# A nanobody against a Microviridae nonstructural protein

Target sequence: MKIKIYATKDTVIGAYMKPFYMHNDMEAQRSFALAMQDENSENRKIAKDLQLYRIGEFDDETGEIKPDCEYLAKGSDYIKSEKGE

Starting nanobody: QVQLVESGGGLVQAGGSLRLSCAASGYTDGIVIVGWFRQAPGKEREGVAAMFLVDDYTLYADSVKGRFTISRDKGKNTVYLQMDSLKPEDTATYYCAALYFDRGGKPSAQWGQGTQVTVSS

Modelled complex:
């Protein structure tokens, strides 16, 4: 069994926000995009400063817990322009 | 930096119980996941159980489901592995490991030194 671990980085503060886990990068990107588009969320206001990273993985079959630091997306990529639609 | 120290290993008869502790010290605010692993002589290391600390979500290897329970004490920065209905096949060195953000915000991993569990027939 393998899970991947993700976090949103606030580039103004220079810190990762609360981590989460998903089975793959597409699920994480989808979850991140939904969070950016949530009108009731503080995230939408600061989306340009937020970046999604994969920060590690856990695999019980290989007996590994592995750190990573792979950039996946920025929050502004998922905010629709008022002009565009 | 995080330091991890396992304790609670020992010799126990089959059917018995042990509780392992993984005490974390140093910069513990950044710990994301803690896992227990084991390695028997001549075998590859395998995962046993893990806990995602944000929401206490738990994972177990099939071979230990229903017998082992991972838990934690937030006040002591300690993760436990309760091992019940122990079998000789559970004999191994048990390690805890953590994925964490270091003080610089960099994802990192740390392993403990291990504690021996021996289950006699």
């Amino acid at each position: 069994m393998k899970i991947k671990i993700y976090a949103t980085k606030d580039t103004v503060i220079g810190a990762y926000m609360k981590p989460f886990y998903m089975h793959n990068d597409m699920e994480a990107q989808r979850s991140f995009a939904l969070a950016m588009q949530d009108e009731n969320s503080e995230n939408r206001k600061i989306a340009k400063d937020l970046q999604l990273y994969r920060i590690g993985e856990f695999d019980d079959e290989t007996g590994e817990i592995k750190p990573d630091c792979e950039y996946l997306a920025k929050g502004s990529d998922y905010i629709k322009s008022e002009k565009g639609e | 930096q995080v330091q991890l120290v396992e304790s609670g290993g020992g010799l126990v008869q089959a059917g018995g119980s042990l509780r392992l502790s993984c005490a974390a010290s140093g910069y513990t605010d950044g710990i994301v996941i803690v896992g227990w692993f084991r390695q028997a002589p001549g075998k590859e290391r395998e995962g046993v159980a893990a806990m995602f600390l944000v929401d206490d979500y738990t994972l177990y290897a099939d071979s230990v489901k229903g017998r082992f329970t991972i838990s934690r004490d937030k006040g002591k920065n300690t993760v436990y592995l309760q091992m019940d209905s122990l079998k000789p096949e559970d004999t191994a060195t048990y390690y805890c490991a953590a994925l964490y953000f270091d003080r610089g915000g960099k994802p990192s991993a740390q392993w403990g030194q291990g504690t021996q569990v021996t289950v006699s027939s």

The target is a nonstructural protein from unclassified Microviridae, possibly a single domain of it. The site consists of strands and adjoining loops. The nanobody's CDR1 and CDR2 initially meet target residues including Ile3, Ile5, Tyr21 and Phe58, its framework lies against the stretch from Phe58 to Ile65, and CDR3 reaches the target's Tyr16, Ile55 and Pro67.

All structures and outcomes here are computational predictions, not laboratory measurements. Each variant is built on and compared with the baseline, the best design so far. Mutations are always in the nanobody, and numbering runs sequentially along each chain, without an antibody scheme.

## Arg103 to His and Ala109 to Leu

This pair of CDR3 mutations is predicted to weaken binding. Neither residue at 103 makes steady contact, while Leu109 extends alanine's packing on target Pro67 to Ile65. However, the pose shifts: nanobody Ile33 and Phe37 leave target Phe58, and nanobody Arg45 loses its hydrogen bond to the backbone of target Gly63. These losses may outweigh the added packing.

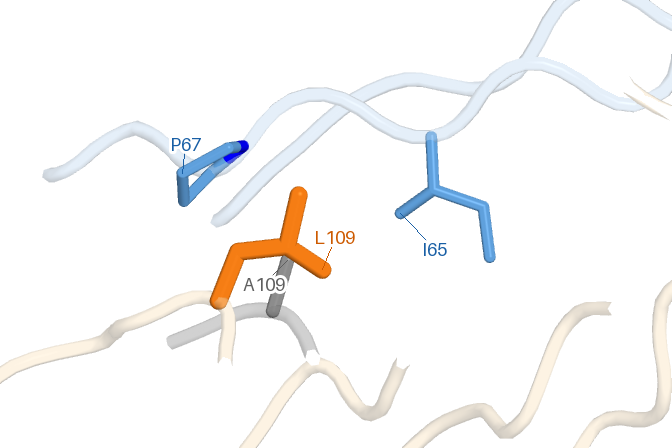
Ala109 to Leu beside target Ile65 and Pro67, with the old side chain gray, the new one orange and target residues blue. Each close-up shows one of several predicted models, with close polar atoms joined by dashes; the text counts only contacts that most of the models share.

## Leu59 to Phe and Ala109 to Leu

Together these mutations are predicted to stabilize the complex, and both enter the baseline. In CDR2, Leu59 packs on target Met1 and Ile3, whereas Phe59 lies along target Phe58 and the Asp60 to Gly63 turn, where a flat ring can plausibly cover more surface. Leu109 again spans target Ile65 and Pro67.

The pose shifts with the same losses as before, but nanobody Phe52 now gains target Ile3 and Phe58, and nanobody Asp55 gains target Tyr21. The contrast suggests that Phe59 helps, although the previous variant also carries His103 and no mutation is isolated.

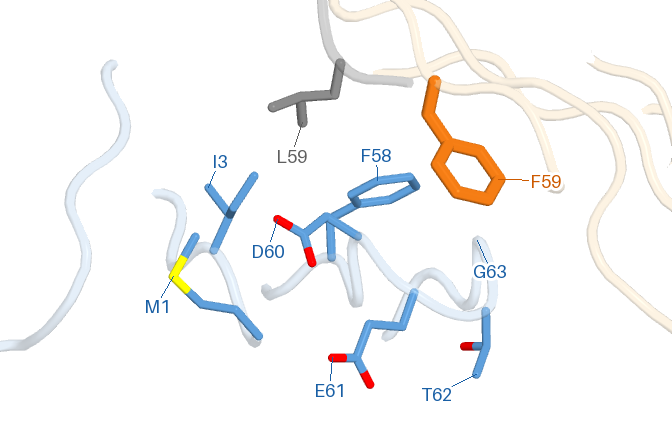
Leu59 to Phe with target Met1, Ile3, Phe58 and Asp60 through Gly63.

## Phe52 to Val and Gly105 to Tyr

The prediction for this variant is severely damaging. Phe52 in CDR2 bridges target Ile3, Tyr21 and Phe58, but the shorter valine retains only Tyr21. In CDR3, Gly105 grazes target Tyr16, and tyrosine finds no steady partner. Lost hydrophobic packing at 52 is a likely cause, though Tyr105 may contribute.

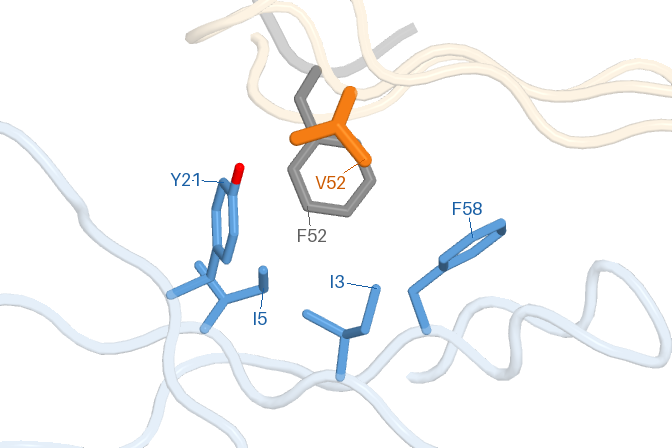
Phe52 to Val with target Ile3, Ile5, Tyr21 and Phe58.

## Ile33 to Asp and Phe59 to Leu

This combination is predicted to destabilize the complex greatly, and no reliable pose emerges. In the baseline, Ile33 of CDR1 rests on target Ile5 and Ile65, an oily surface ill suited to a carboxylate. Leucine at 59 also removes the ring that covers the target's turn. The two effects cannot be separated.

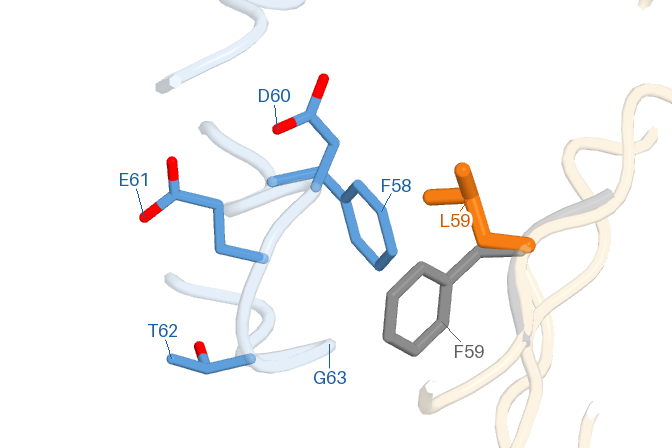
Phe59 to Leu, overlaid on the baseline pose, with target Phe58 and Asp60 through Gly63.

## Lys106 to Arg and Leu109 to Tyr

Predicted binding weakens sharply with these CDR3 mutations, leaving the nanobody's placement uncertain. Lys106 only brushes target Cys69, and arginine preserves its charge. Suspicion therefore falls on Tyr109, whose rigid ring may not fit where leucine meets target Ile65 and Pro67, but it is not tested alone.

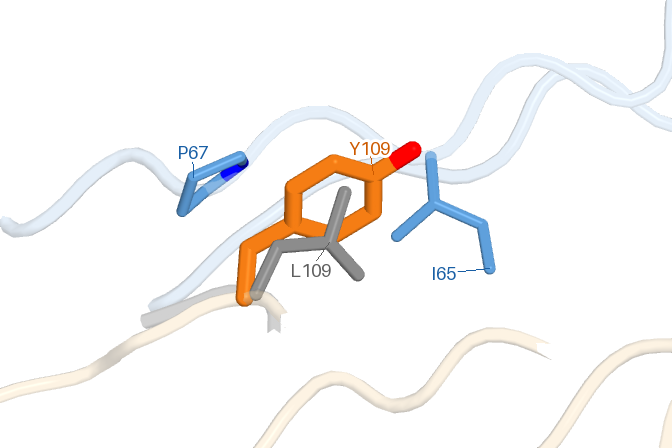
Leu109 to Tyr beside target Ile65 and Pro67.

## Gly104 to Ser

Serine is predicted to be tolerated, and the baseline stands. Gly104 in CDR3 only skims target Lys9, Gly14 and Tyr16, and serine has no lasting contact. The backbone of nanobody Gly105 gains a hydrogen bond to target Tyr16, while nanobody Phe52 and Tyr57 leave target Ile3, changes that may offset each other.

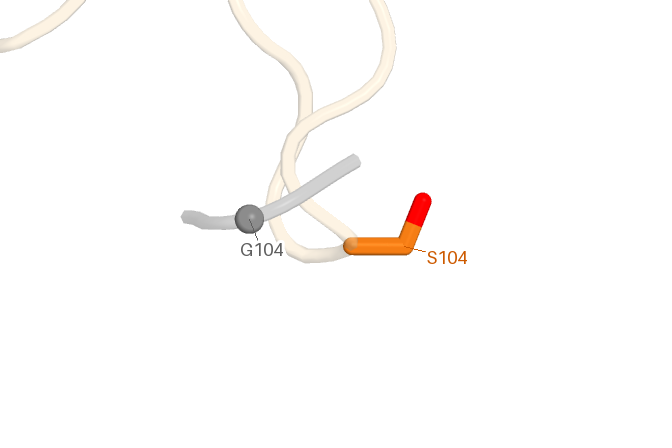
Gly104 to Ser, with the baseline nanobody overlaid on the new pose and no target residue close enough to draw.

## Gly105 to Ser

This mutation is also predicted to be neutral and is not retained. Glycine's marginal contact with target Tyr16 disappears, and serine establishes no steady replacement. This part of CDR3 seems to have room for a small polar group.

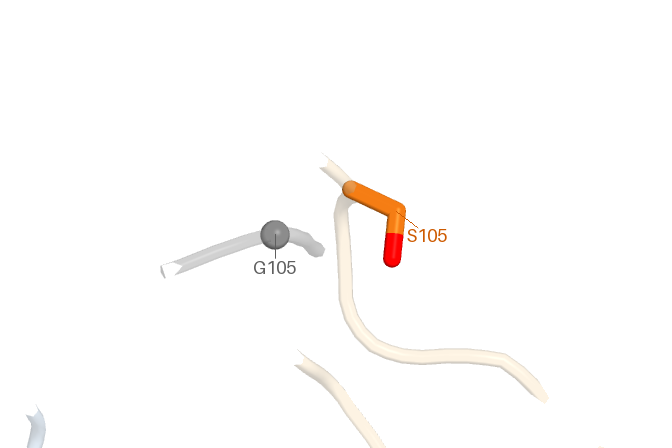
Gly105 to Ser, with no target residue close enough to draw.

## Leu99 to Lys

Lysine here is predicted to be highly damaging, and no dependable pose is found. Leu99 in CDR3 packs on target Ile65 and Pro67. Those nonpolar side chains cannot compensate a charge for the water it sheds on binding, which probably explains the result.

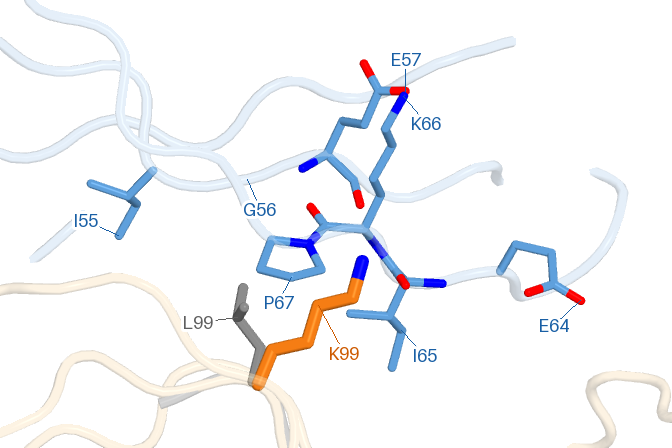
Leu99 to Lys, overlaid on the baseline pose, with target residues including Ile55, Ile65 and Pro67.

## Val54 to Pro

Proline at this CDR2 position is predicted to destabilize the complex. It keeps valine's contact with target Lys18 and adds Pro19. Nearby, however, nanobody Phe52 trades target Ile3 and Phe58 for Pro19 and Phe20, and nanobody Asp55 loses its packing on target Tyr21. Proline's constrained backbone may reshape the loop at its neighbors' expense.

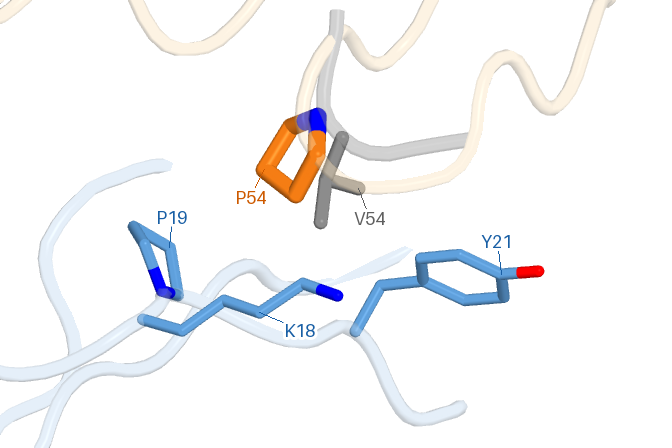
Val54 to Pro with target Lys18, Pro19 and Tyr21.

## Ile33 to Tyr and Pro107 to Thr

A large loss of binding is predicted for this pair. Tyr33 keeps target Ile65 but exchanges Ile5 for Phe58, while nanobody Ala50 loses target Phe58 and nanobody Phe52 loses target Ile3. In CDR3, Thr107 touches target Ile55 and Cys69 just as proline does. Crowding by the tyrosine is plausible, as is a looser CDR3 without proline.

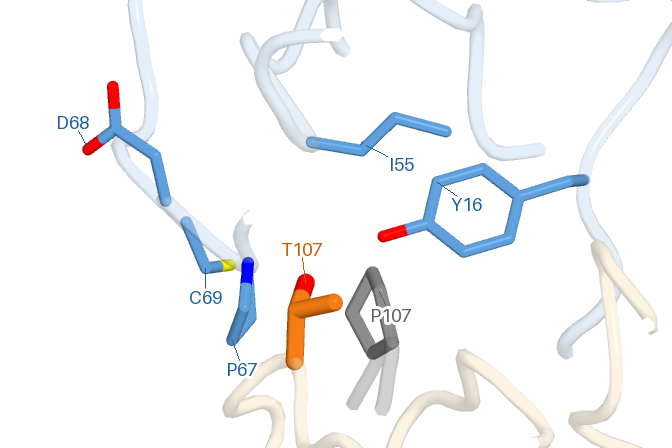
Pro107 to Thr with target Tyr16, Ile55 and Pro67 through Cys69.

## Asp55 to Glu

The longer acid is predicted to be tolerated in CDR2, without displacing the baseline. It still packs on target Tyr21 but lacks aspartate's hydrogen bond to it. Nanobody Val54 gains target Pro19 and nanobody Tyr57 gains target Phe58, so either the bond matters little or new packing compensates.

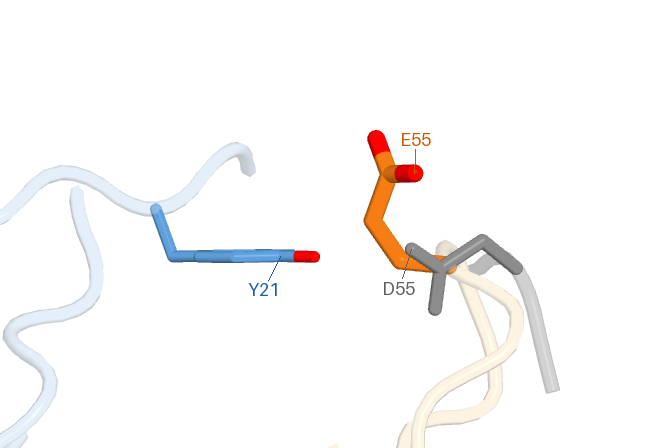
Asp55 to Glu beside target Tyr21.

## Leu99 to Gln

Glutamine is predicted to weaken binding drastically, and the complex has no trustworthy pose. It is uncharged and close to leucine in size, yet fares as poorly as lysine. The surface formed by target Ile65 and Pro67 thus appears to disfavor polar groups, charged or not.

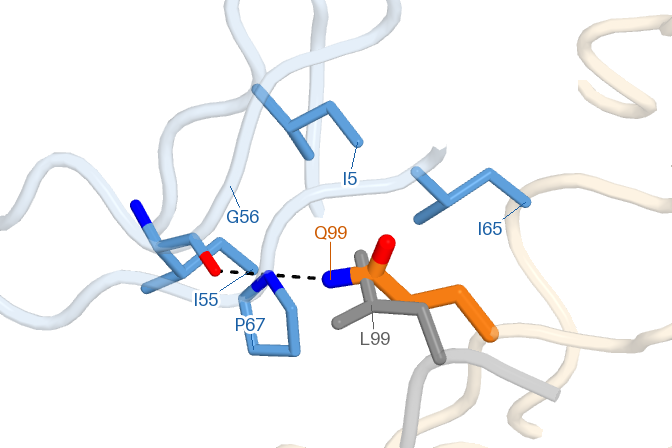
Leu99 to Gln with target Ile5, Ile55, Gly56, Ile65 and Pro67.

## Phe101 to Leu

This CDR3 mutation is predicted to be advantageous and is carried into the baseline. Both side chains pack on target Tyr16 and Ile55, so the contacts do not explain the gain. The smaller, more flexible leucine may simply fit with less strain.

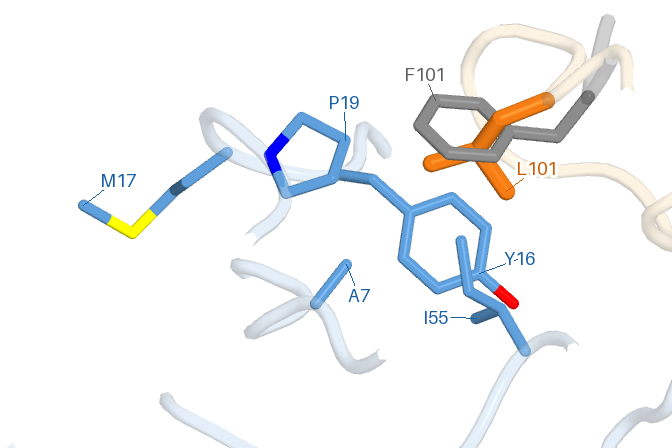
Phe101 to Leu with target Ala7, Tyr16, Met17, Pro19 and Ile55.

## Phe52 to Thr and Asp102 to Leu

These mutations are predicted to destabilize the complex severely. Like valine, Thr52 keeps target Tyr21 but loses Ile3 and Phe58, and nanobody Asp55 also loses its hydrogen bond to target Tyr21. In CDR3, Asp102 scarcely meets target Tyr16, and leucine makes no steady contact. The recurring loss points to position 52, without excluding a cost at 102.

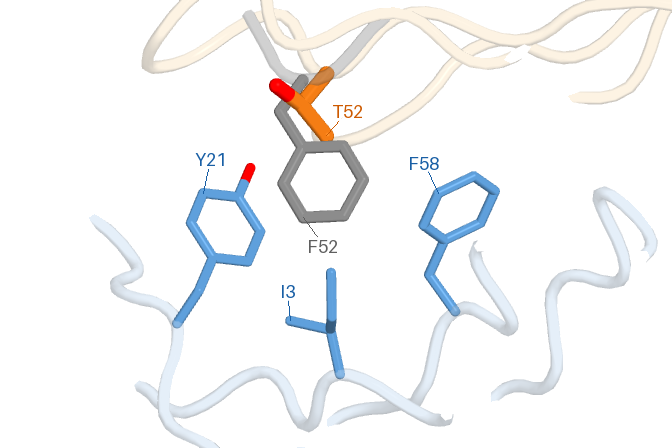
Phe52 to Thr with target Ile3, Tyr21 and Phe58.

## Arg103 to Phe and Gly105 to Arg

Predicted binding is essentially unchanged, so neither mutation is kept. In the current baseline, the backbones of Arg103 and Gly105 hydrogen-bond to target Tyr16, and that of nanobody Gly104 to target Lys9. The variant loses these bonds, with Arg105 only grazing target Tyr16, but Phe103 packs on target Ile13, Gly14 and Ala15. New packing seems to balance the lost polar contacts.

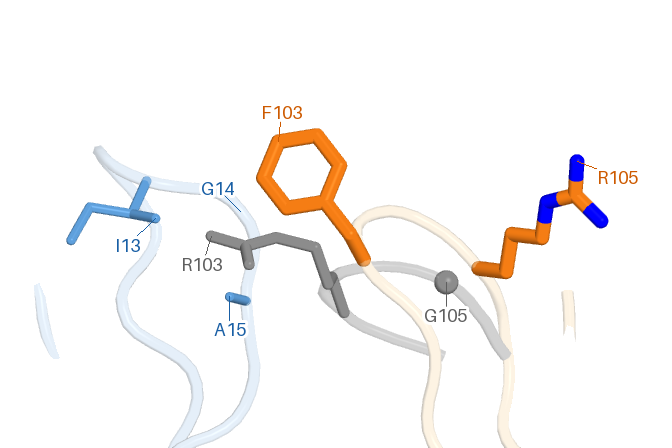
Arg103 to Phe and Gly105 to Arg, with target Ile13, Gly14 and Ala15.

## Phe52 to Tyr and Ser108 to Arg

This variant is predicted to be strongly damaging. Tyr52 retains target Tyr21 and gains Ile5 but loses Ile3 and Phe58, perhaps because its hydroxyl suits that nonpolar surface poorly. In CDR3, both serine and arginine at 108 sit at the fringe of target Pro67. The backbone bonds from nanobody Arg103 and Gly104 to target Tyr16 and Lys9 also vanish, so either mutation could share responsibility.

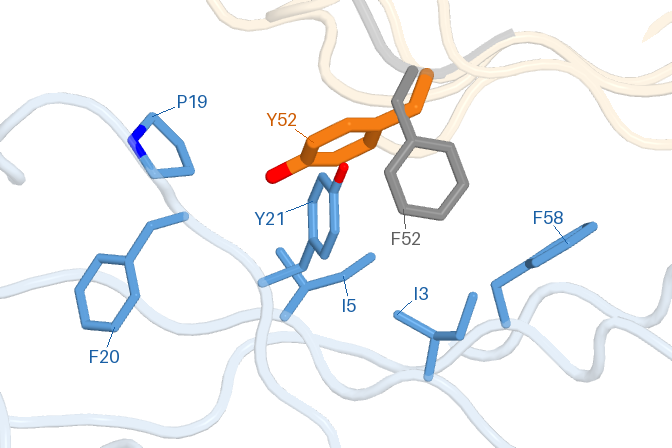
Phe52 to Tyr with target Ile3, Ile5, Pro19 through Tyr21, and Phe58.

## The resulting design

The best design overall carries Leu59 to Phe, Phe101 to Leu and Ala109 to Leu. Its interface is modelled with confidence, and it is predicted to bind much more strongly than the starting nanobody.

Final sequence: QVQLVESGGGLVQAGGSLRLSCAASGYTDGIVIVGWFRQAPGKEREGVAAMFLVDDYTFYADSVKGRFTISRDKGKNTVYLQMDSLKPEDTATYYCAALYLDRGGKPSLQWGQGTQVTVSS

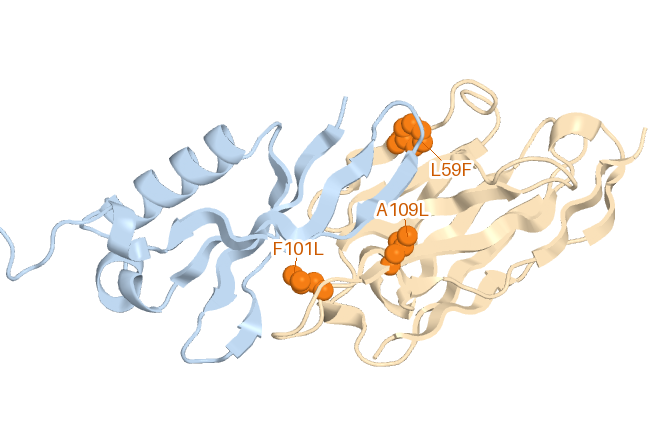
The final complex, with the target pale blue, the nanobody pale orange and the mutated side chains as orange spheres.

## What this target wants from a binder

The predictions favor well-fitted aliphatic side chains on the target's hydrophobic strands. The clearest evidence is for nanobody Leu99 on target Ile65 and Pro67, and Leu101 on target Tyr16 and Ile55. Paired mutations also support nanobody Ile33 on target Ile5 and Ile65, and Leu109 on target Ile65 and Pro67.

Phenylalanine appears preferred at nanobody position 52, bridging target Ile3, Tyr21 and Phe58, and at 59, covering the target's Asp60 to Gly63 turn, though neither is tested alone. Nanobody positions 55 and 103 to 105 accept some substitutions without predicted gain.

The predictions argue against polar or charged residues at nanobody position 99 and proline at 54. Less conclusively, they disfavor aspartate or tyrosine at 33, tyrosine at 109, and either a smaller side chain or an added hydroxyl at 52.